# Shaping an antibody against an archaeal acylphosphatase

The surface this antibody Fv covers on acylphosphatase from *Archaeoglobus fulgidus* takes in a glycine-containing loop, the arginine-rich helix that follows it, and the protein's C-terminal tail. All structures and binding outcomes here are computed predictions, and none has been measured.

Target sequence: MIALEIYVSGNVQGVGFRYFTRRVARELGIKGYVKNLPDGRVYIYAVGEELTLDKFLSAVKSGPPLATVRGVEVKKAEIENYESFEVAY

Starting antibody: VH: EVQLVQSGAEVKKPGSSVKVSCKASGYIFDNVVDSWVRQAPGQGLEWMGVINSLFRSINYAQKFQGRVTITADESTSTAYMELSSLRSEDTAVYYCAREYAGAEEYEDYWGQGTLVTVSS VL: NFMLTQPHSVSESPGKTVTISCTRSSGSIDFDYVQWYQQRPGSAPTTVIYEDNERPSGVPDRFSGSIDSSSNSASLTISGLKTEDEADYYCQSRDDSTDELVFGGGTKLTVL

In silico complex, binder last:
Amino acid sequence: MIALEIYVSGNVQGVGFRYFTRRVARELGIKGYVKNLPDGRVYIYAVGEELTLDKFLSAVKSGPPLATVRGVEVKKAEIENYESFEVAY
Amino acid sequence: EVQLVQSGAEVKKPGSSVKVSCKASGYIFDNVVDSWVRQAPGQGLEWMGVINSLFRSINYAQKFQGRVTITADESTSTAYMELSSLRSEDTAVYYCAREYAGAEEYEDYWGQGTLVTVSS
Amino acid sequence: NFMLTQPHSVSESPGKTVTISCTRSSGSIDFDYVQWYQQRPGSAPTTVIYEDNERPSGVPDRFSGSIDSSSNSASLTISGLKTEDEADYYCQSRDDSTDELVFGGGTKLTVL
């Protein structure tokens, strides 16, 4: 189990990205949350097994159909307990 | 069992303010979302705003921005919605609602509604 | 903000099936979840469908929700209609750009 902070840049807000991210995370058993940042990026906090997080990152890099992902920055983070994966507003 | 009990009906004059309370009792979930929704007589539902306790965030409908304030007092398990600069079109039943959405669970609870009548 | 358009009213006989539509005017219906509420006369609303097609505990399985991406719409389907299903029904979704919740105009279901 590891935790990641993920920053997604591109045309990623207002295109259903957070809903897409939650769906993928819950299918994979990833815990955490996703939110929009004021600077136009999407922030994801994700906790899961390393191999599962690799699958999750691949899906995030692709994004939903109407998104354009231009960059993904990943940082290790401390594990925090979340019951599921949620969209933060 | 969770119950939301709202303050009683009010009659207000145009230009005044109203503050509706919503007291929760029974089992209290962590990570709840409290919404305020109104319904004018014979009309549909209209969302006013929300307070999310998990993320400590508040969001208001643009239509009410500047006139609505949503607050919560955790020590009394009571939420409040205050609407200022009242007009006749603000005559409505005002509801508070609390929802809990866990991994495979969903429950919602609604107050009984508070009729606010704005008349001269 | 987008609008969610519902038929003003629908009616059907007991035991039959009715479908209530909810069409999103701009942006995609797939941008966020759709939720459905039932409001009986004189009562507060209650949720009958959350997350597009899930039922809260206590909601009978004759209530179902669906999404049609090609028509940019959601639907609430009620099979085996009972007279107790006579109510107003509202769809609701979130504007992914503003985080505002948007309700449909509501549909009055009459069971005759």

Numbering runs sequentially along each chain. Antibody residues are marked heavy or light, and all others belong to the target. Each mutant is built from and compared with the template, the best design so far.

## The light chain along the loop and helix

What happens when light Phe31 goes to His and light Arg94 to Phe? The phenylalanine rests against the target's Val15, Gly16 and Leu66, while the arginine lies against Tyr89 and hydrogen bonds to it. The result is a large predicted loss. The antibody can no longer be placed with confidence, so its new contacts are unknown and either swap could be responsible.

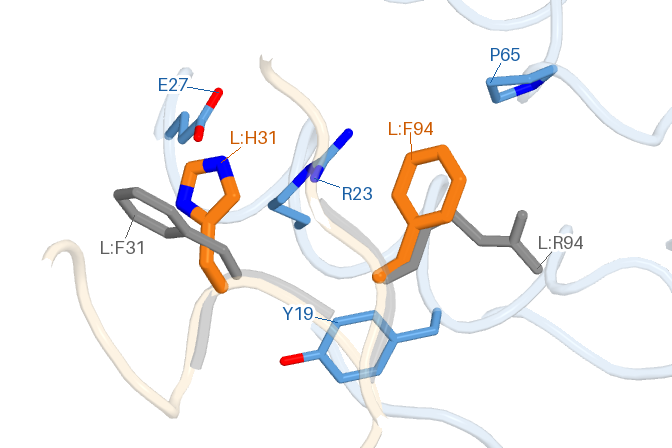
Light Phe31 to His and light Arg94 to Phe, with the old binder overlaid on the new pose, old side chains gray, new ones orange, and target Tyr19, Arg23, Glu27 and Pro65 blue. Only one of the repeated predictions is pictured each time, with dashes for its possible hydrogen bonds; the description keeps to bonds found in a majority of the models.

How does the design respond to heavy Ala103 to Ser with light Tyr33 to Asp? The alanine only grazes Arg26, and the tyrosine leans on Tyr19 and Arg22 in the helix. This pair brings a predicted gain and becomes the template. Light Asp33 still touches Tyr19 and forms a salt bridge with Arg22, although light Glu51 loses its own bridge to Arg22 and heavy Tyr100 its hydrogen bond to Glu83. Heavy Ser103 hardly reaches Glu83. An acid facing the positive helix is the likelier explanation, but the swaps are not tested apart.

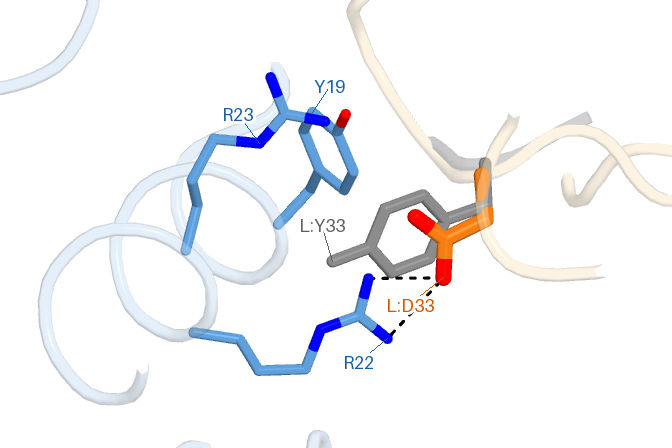
Light Tyr33 to Asp beside target Tyr19, Arg22 and Arg23.

## Both chains around the tail and loop

What comes of heavy Phe55 to Met together with light Asp96 to Gln? The ring covers the target's Tyr33, Glu86 and Ala88. The aspartate sits against Gly14, hydrogen bonds to the backbone of Val15 and Gly16, and holds Arg18 through a salt bridge and a backbone hydrogen bond. A large loss is predicted, with no reliable binding arrangement. Removing the charge or the flat aromatic surface could each contribute.

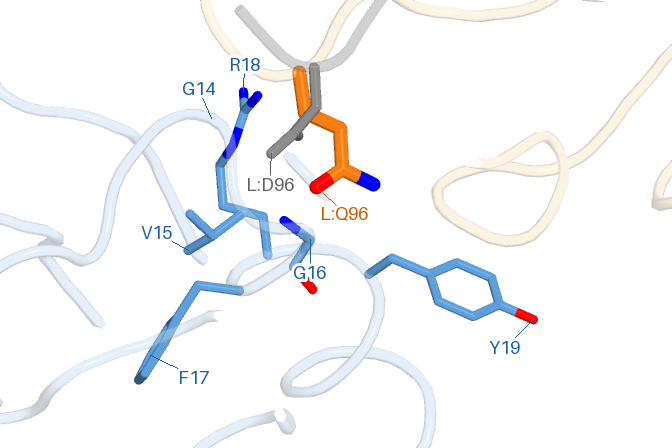
Light Asp96 to Gln with the target stretch from Gly14 to Tyr19.

And heavy Ser57 to Leu with light Asp33 to Gly? The serine hydrogen bonds to the backbone of Tyr89, and the aspartate touches Tyr19 while pairing with Arg22. This mutant also suffers a large predicted loss, and its position on the target is uncertain. Leucine lacks a hydroxyl and glycine has no side chain, so two polar links probably disappear at once.

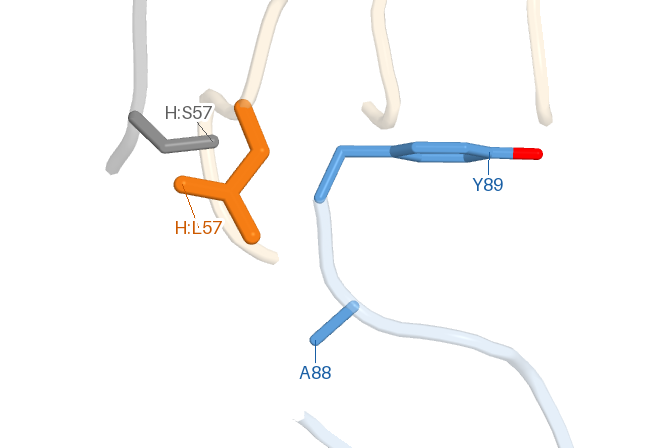
Heavy Ser57 to Leu near target Ala88 and Tyr89.

Where do heavy Asn59 to Trp and light Phe31 to Gln lead? The asparagine has no consistent partner, whereas the phenylalanine covers Val15, Gly16 and Leu66. They lead to a large predicted loss. The antibody shifts, with light Gln31 hydrogen bonding to the Gly14 backbone and heavy Trp59 finding no lasting contact. Among other changes, heavy Leu54 reaches Tyr82 and light Asp33 leaves Tyr19. A polar amide may suit the nonpolar patch poorly, though the bulky tryptophan could also matter.

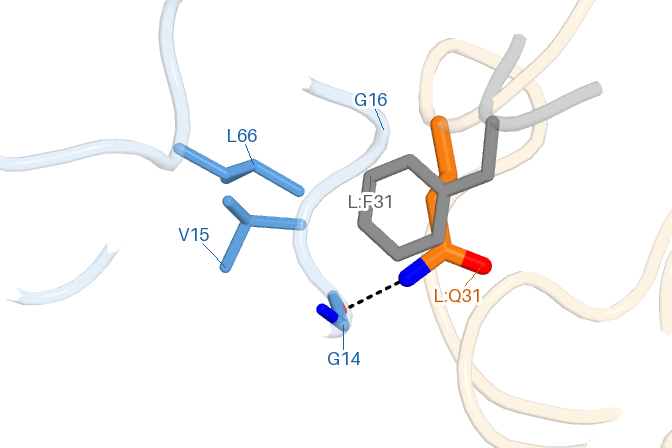
Light Phe31 to Gln among target Gly14, Val15, Gly16 and Leu66.

What follows from light Asp32 to Val and light Arg94 to Met? The aspartate just brushes Tyr19, and the arginine lies against Tyr89, close to the like charge of Arg18. The prediction is a loss. Light Val32 still only skims Tyr19, and light Met94 stays against Tyr89. Light Glu51 regains Arg22, but heavy Phe55 loses Glu86 and light Asp52 its bond to Tyr19. Any relief of charge repulsion seems too small to offset the pair's costs.

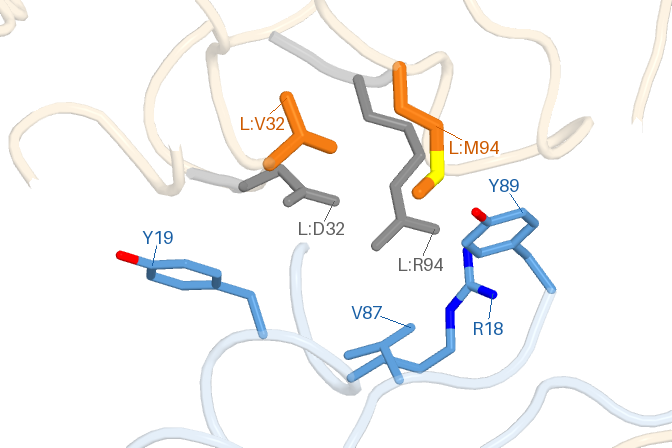
Light Arg94 to Met and light Asp32 to Val with target Arg18, Tyr19, Val87 and Tyr89.

How do heavy Asn59 to Thr and light Asp96 to Ser fare? The asparagine makes no regular contact, while the aspartate engages both the loop backbone and Arg18. They produce a large predicted loss, leaving no trustworthy model of the complex. Serine is short and neutral, so it probably cannot do both of aspartate's jobs, although the heavy swap may share the blame.

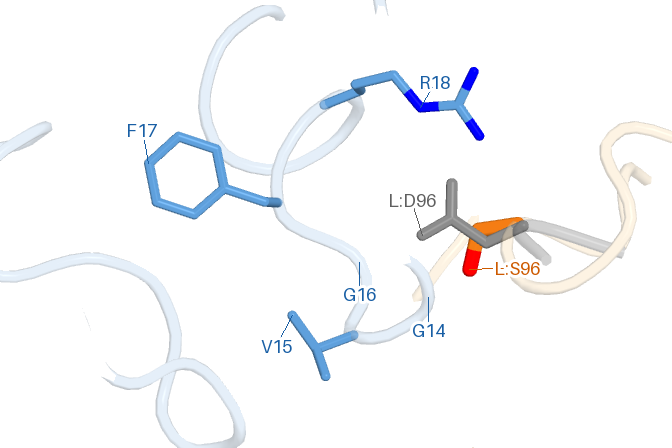
Light Asp96 to Ser with the target stretch from Gly14 to Arg18.

## The rim beside the helix

What does heavy Ser103 to Tyr do alone? The serine has only a glancing contact with Glu83. Predicted binding is essentially unchanged, and the template keeps serine. The tyrosine finds no stable partner, suggesting that this position contributes little to the interface.

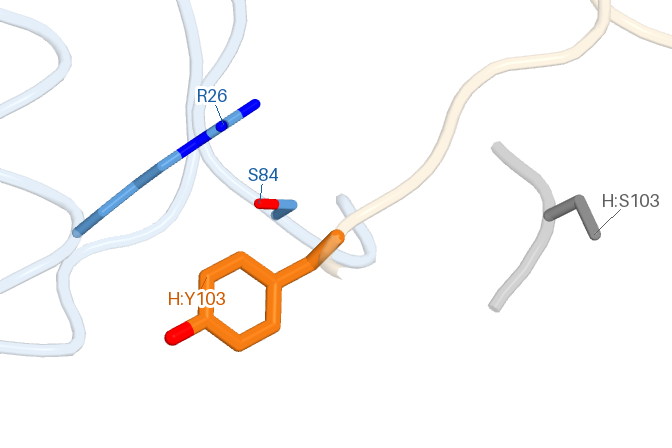
Heavy Ser103 to Tyr near target Arg26 and Ser84, with the old binder overlaid on the new pose.

What about light Asp32 to Thr? The aspartate scarcely meets Tyr19. A predicted gain follows, and the swap enters the template. Threonine settles against Tyr19, light Arg94 gains hydrogen bonds to Tyr19 and Tyr89, and light Asp30 makes a backbone hydrogen bond with Arg23. Light Asp52 gives up its bond to Tyr19. A small, neutral but polar side chain appears to fit beside this ring and may help its neighbours line up.

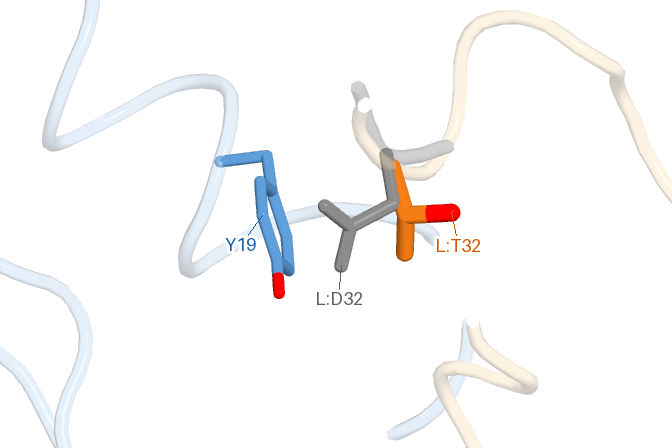
Light Asp32 to Thr next to target Tyr19.

## The glycine loop and its surroundings

What is the effect of light Asp96 to Tyr? In this template the aspartate hydrogen bonds to the backbone of Gly14, Val15 and Gly16 and pairs with Arg18. The predicted loss is large. Tyrosine lies against Val15, Gly16 and Tyr19, the antibody moves, and light Phe31 loses Val15 and Gly16. New heavy chain contacts with Tyr82 and Tyr89 do not compensate. This lone swap suggests that the site favors a compact carboxylate, which can accept hydrogen bonds from backbone amides while balancing an arginine.

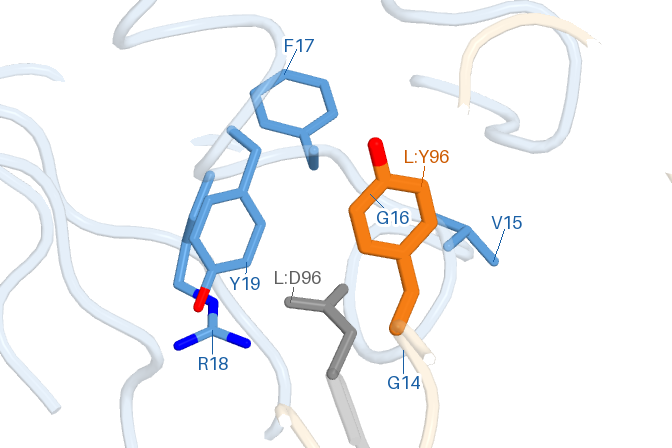
Light Asp96 to Tyr with the target stretch from Gly14 to Tyr19.

How does heavy Ser57 to Thr combine with light Ser97 to Leu? The heavy serine bonds to the Tyr89 backbone, and the light one grazes Gly14. Together they give a predicted gain, and both are carried forward. Heavy Thr57 keeps the hydrogen bond and also presses against Tyr89, while light Leu97 covers Gln13 and Gly14. The bond from light Asp30 to Arg23 is lost. Both swaps add nonpolar surface, which plausibly helps, but their shares cannot be separated.

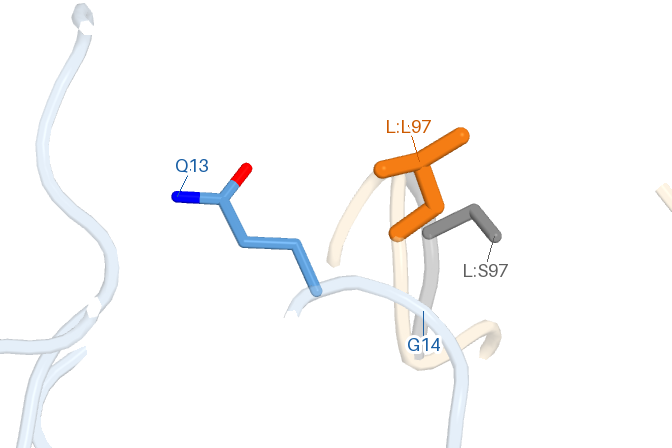
Light Ser97 to Leu beside target Gln13 and Gly14.

What changes with light Phe31 to Met? The ring spans Val15, Gly16 and Leu66. This mutant shows a predicted loss. Methionine retains Val15 and Gly16 but misses Leu66, so a flexible nonpolar chain seems to fill the patch less well than a broad ring.

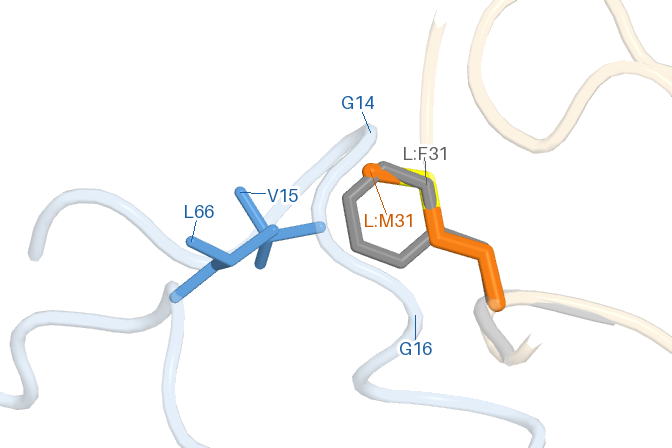
Light Phe31 to Met among target Gly14, Val15, Gly16 and Leu66.

And light Phe31 to Tyr? Again the starting point is a ring against Val15, Gly16 and Leu66. The prediction stays about level, so phenylalanine remains. Tyrosine reaches the same residues, which implies that the ring matters and the added hydroxyl offers little.

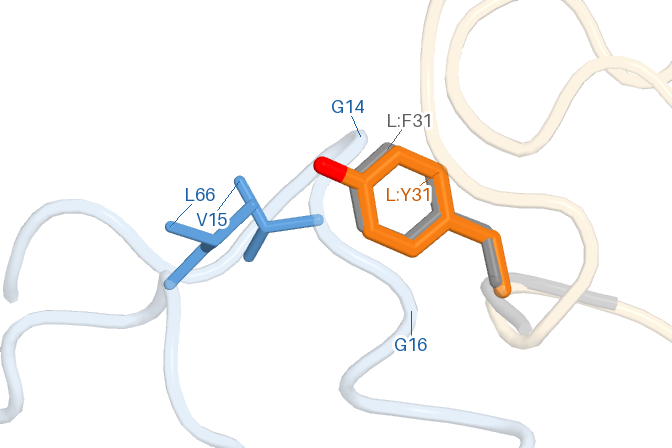
Light Phe31 to Tyr among target Gly14, Val15, Gly16 and Leu66.

## Around the target's terminal tyrosine

What results from light Thr32 to Asp with light Leu101 to Arg? The threonine rests on Tyr19, and the leucine has no persistent target contact. The outcome is a predicted loss. Light Asp32 hydrogen bonds to Tyr89 instead of resting on Tyr19, and light Asp52 replaces light Arg94 as a hydrogen bond partner of Tyr19. Light Arg101 finds no steady partner. The loss agrees with the earlier preference for threonine, though the new arginine may contribute.

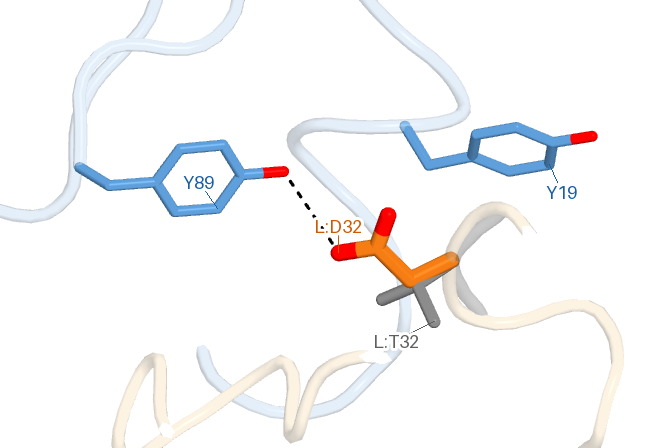
Light Thr32 to Asp with target Tyr19 and Tyr89.

How do heavy Asn59 to Met and light Asp99 to Glu turn out? The asparagine now brushes Tyr89, while the aspartate lies against Tyr89 and forms a salt bridge with Arg18. A loss is predicted. Light Glu99 keeps both interactions and also leans on Arg18, heavy Met59 has no dependable contact, and light Leu97 slips off Gln13. The longer acid may nudge its own loop, but the contacts do not clearly explain the result.

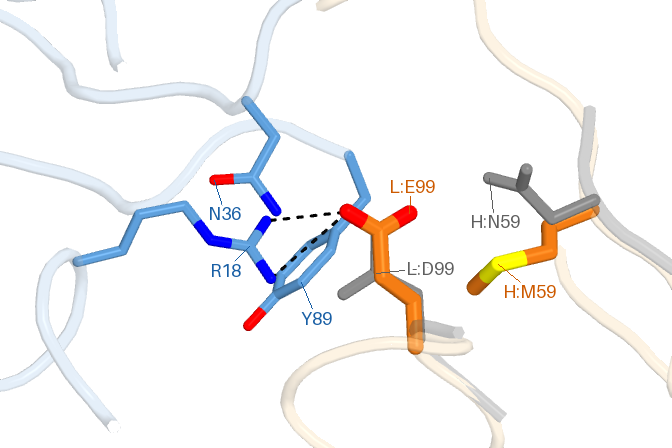
Light Asp99 to Glu and heavy Asn59 to Met near target Arg18, Asn36 and Tyr89.

What does heavy Asn59 to Arg bring? The asparagine sits at the fringe of Tyr89. Neither a gain nor a loss is predicted, and the template stands. Arginine touches Tyr89 just as faintly, so its extra length and charge apparently go unused.

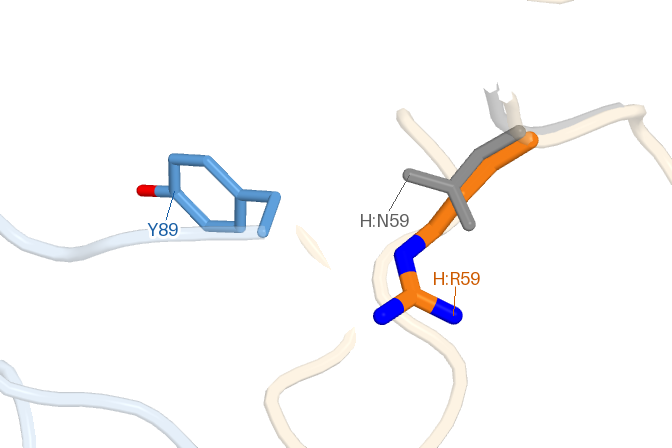
Heavy Asn59 to Arg near target Tyr89.

## The interface as a whole

The best design overall carries heavy Ser57 to Thr, heavy Ala103 to Ser, light Asp32 to Thr, light Tyr33 to Asp and light Ser97 to Leu. It shows a large predicted gain over the start, with a confidently modelled interface.

Its sequence: VH: EVQLVQSGAEVKKPGSSVKVSCKASGYIFDNVVDSWVRQAPGQGLEWMGVINSLFRTINYAQKFQGRVTITADESTSTAYMELSSLRSEDTAVYYCAREYAGSEEYEDYWGQGTLVTVSS VL: NFMLTQPHSVSESPGKTVTISCTRSSGSIDFTDVQWYQQRPGSAPTTVIYEDNERPSGVPDRFSGSIDSSSNSASLTISGLKTEDEADYYCQSRDDLTDELVFGGGTKLTVL

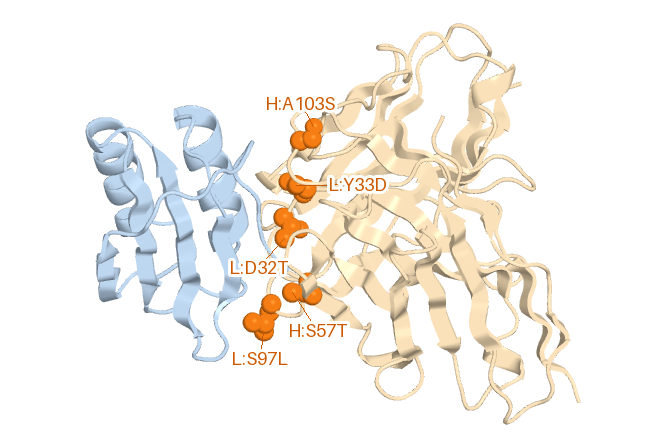
The final complex, with the target pale blue, the antibody pale orange and the side chains that differ from the start as orange spheres.

The predictions favor acids facing this target's arginines. Light Asp96 is central, joining the loop backbone to Arg18, while light Asp99 also pairs with Arg18, light Asp33 with Arg22, and light Glu51 with Arg22 and Arg26. They also favor an aromatic ring at light 31, over Val15, Gly16 and Leu66, and threonine at light 32 against Tyr19.

Other preferences rest on paired swaps and are less certain: heavy Phe55 over the target's Tyr33, Glu86 and Ala88, a small hydroxyl side chain at heavy 57 for Tyr89, light Arg94 bonding to Tyr19 and Tyr89, and light Leu97 over Gln13 and Gly14. Larger side chains at heavy 59 and heavy 103 bring no predicted benefit. Above all, the predictions argue against replacing light Asp96 with a neutral or bulky residue, or giving up the six-membered ring at light 31.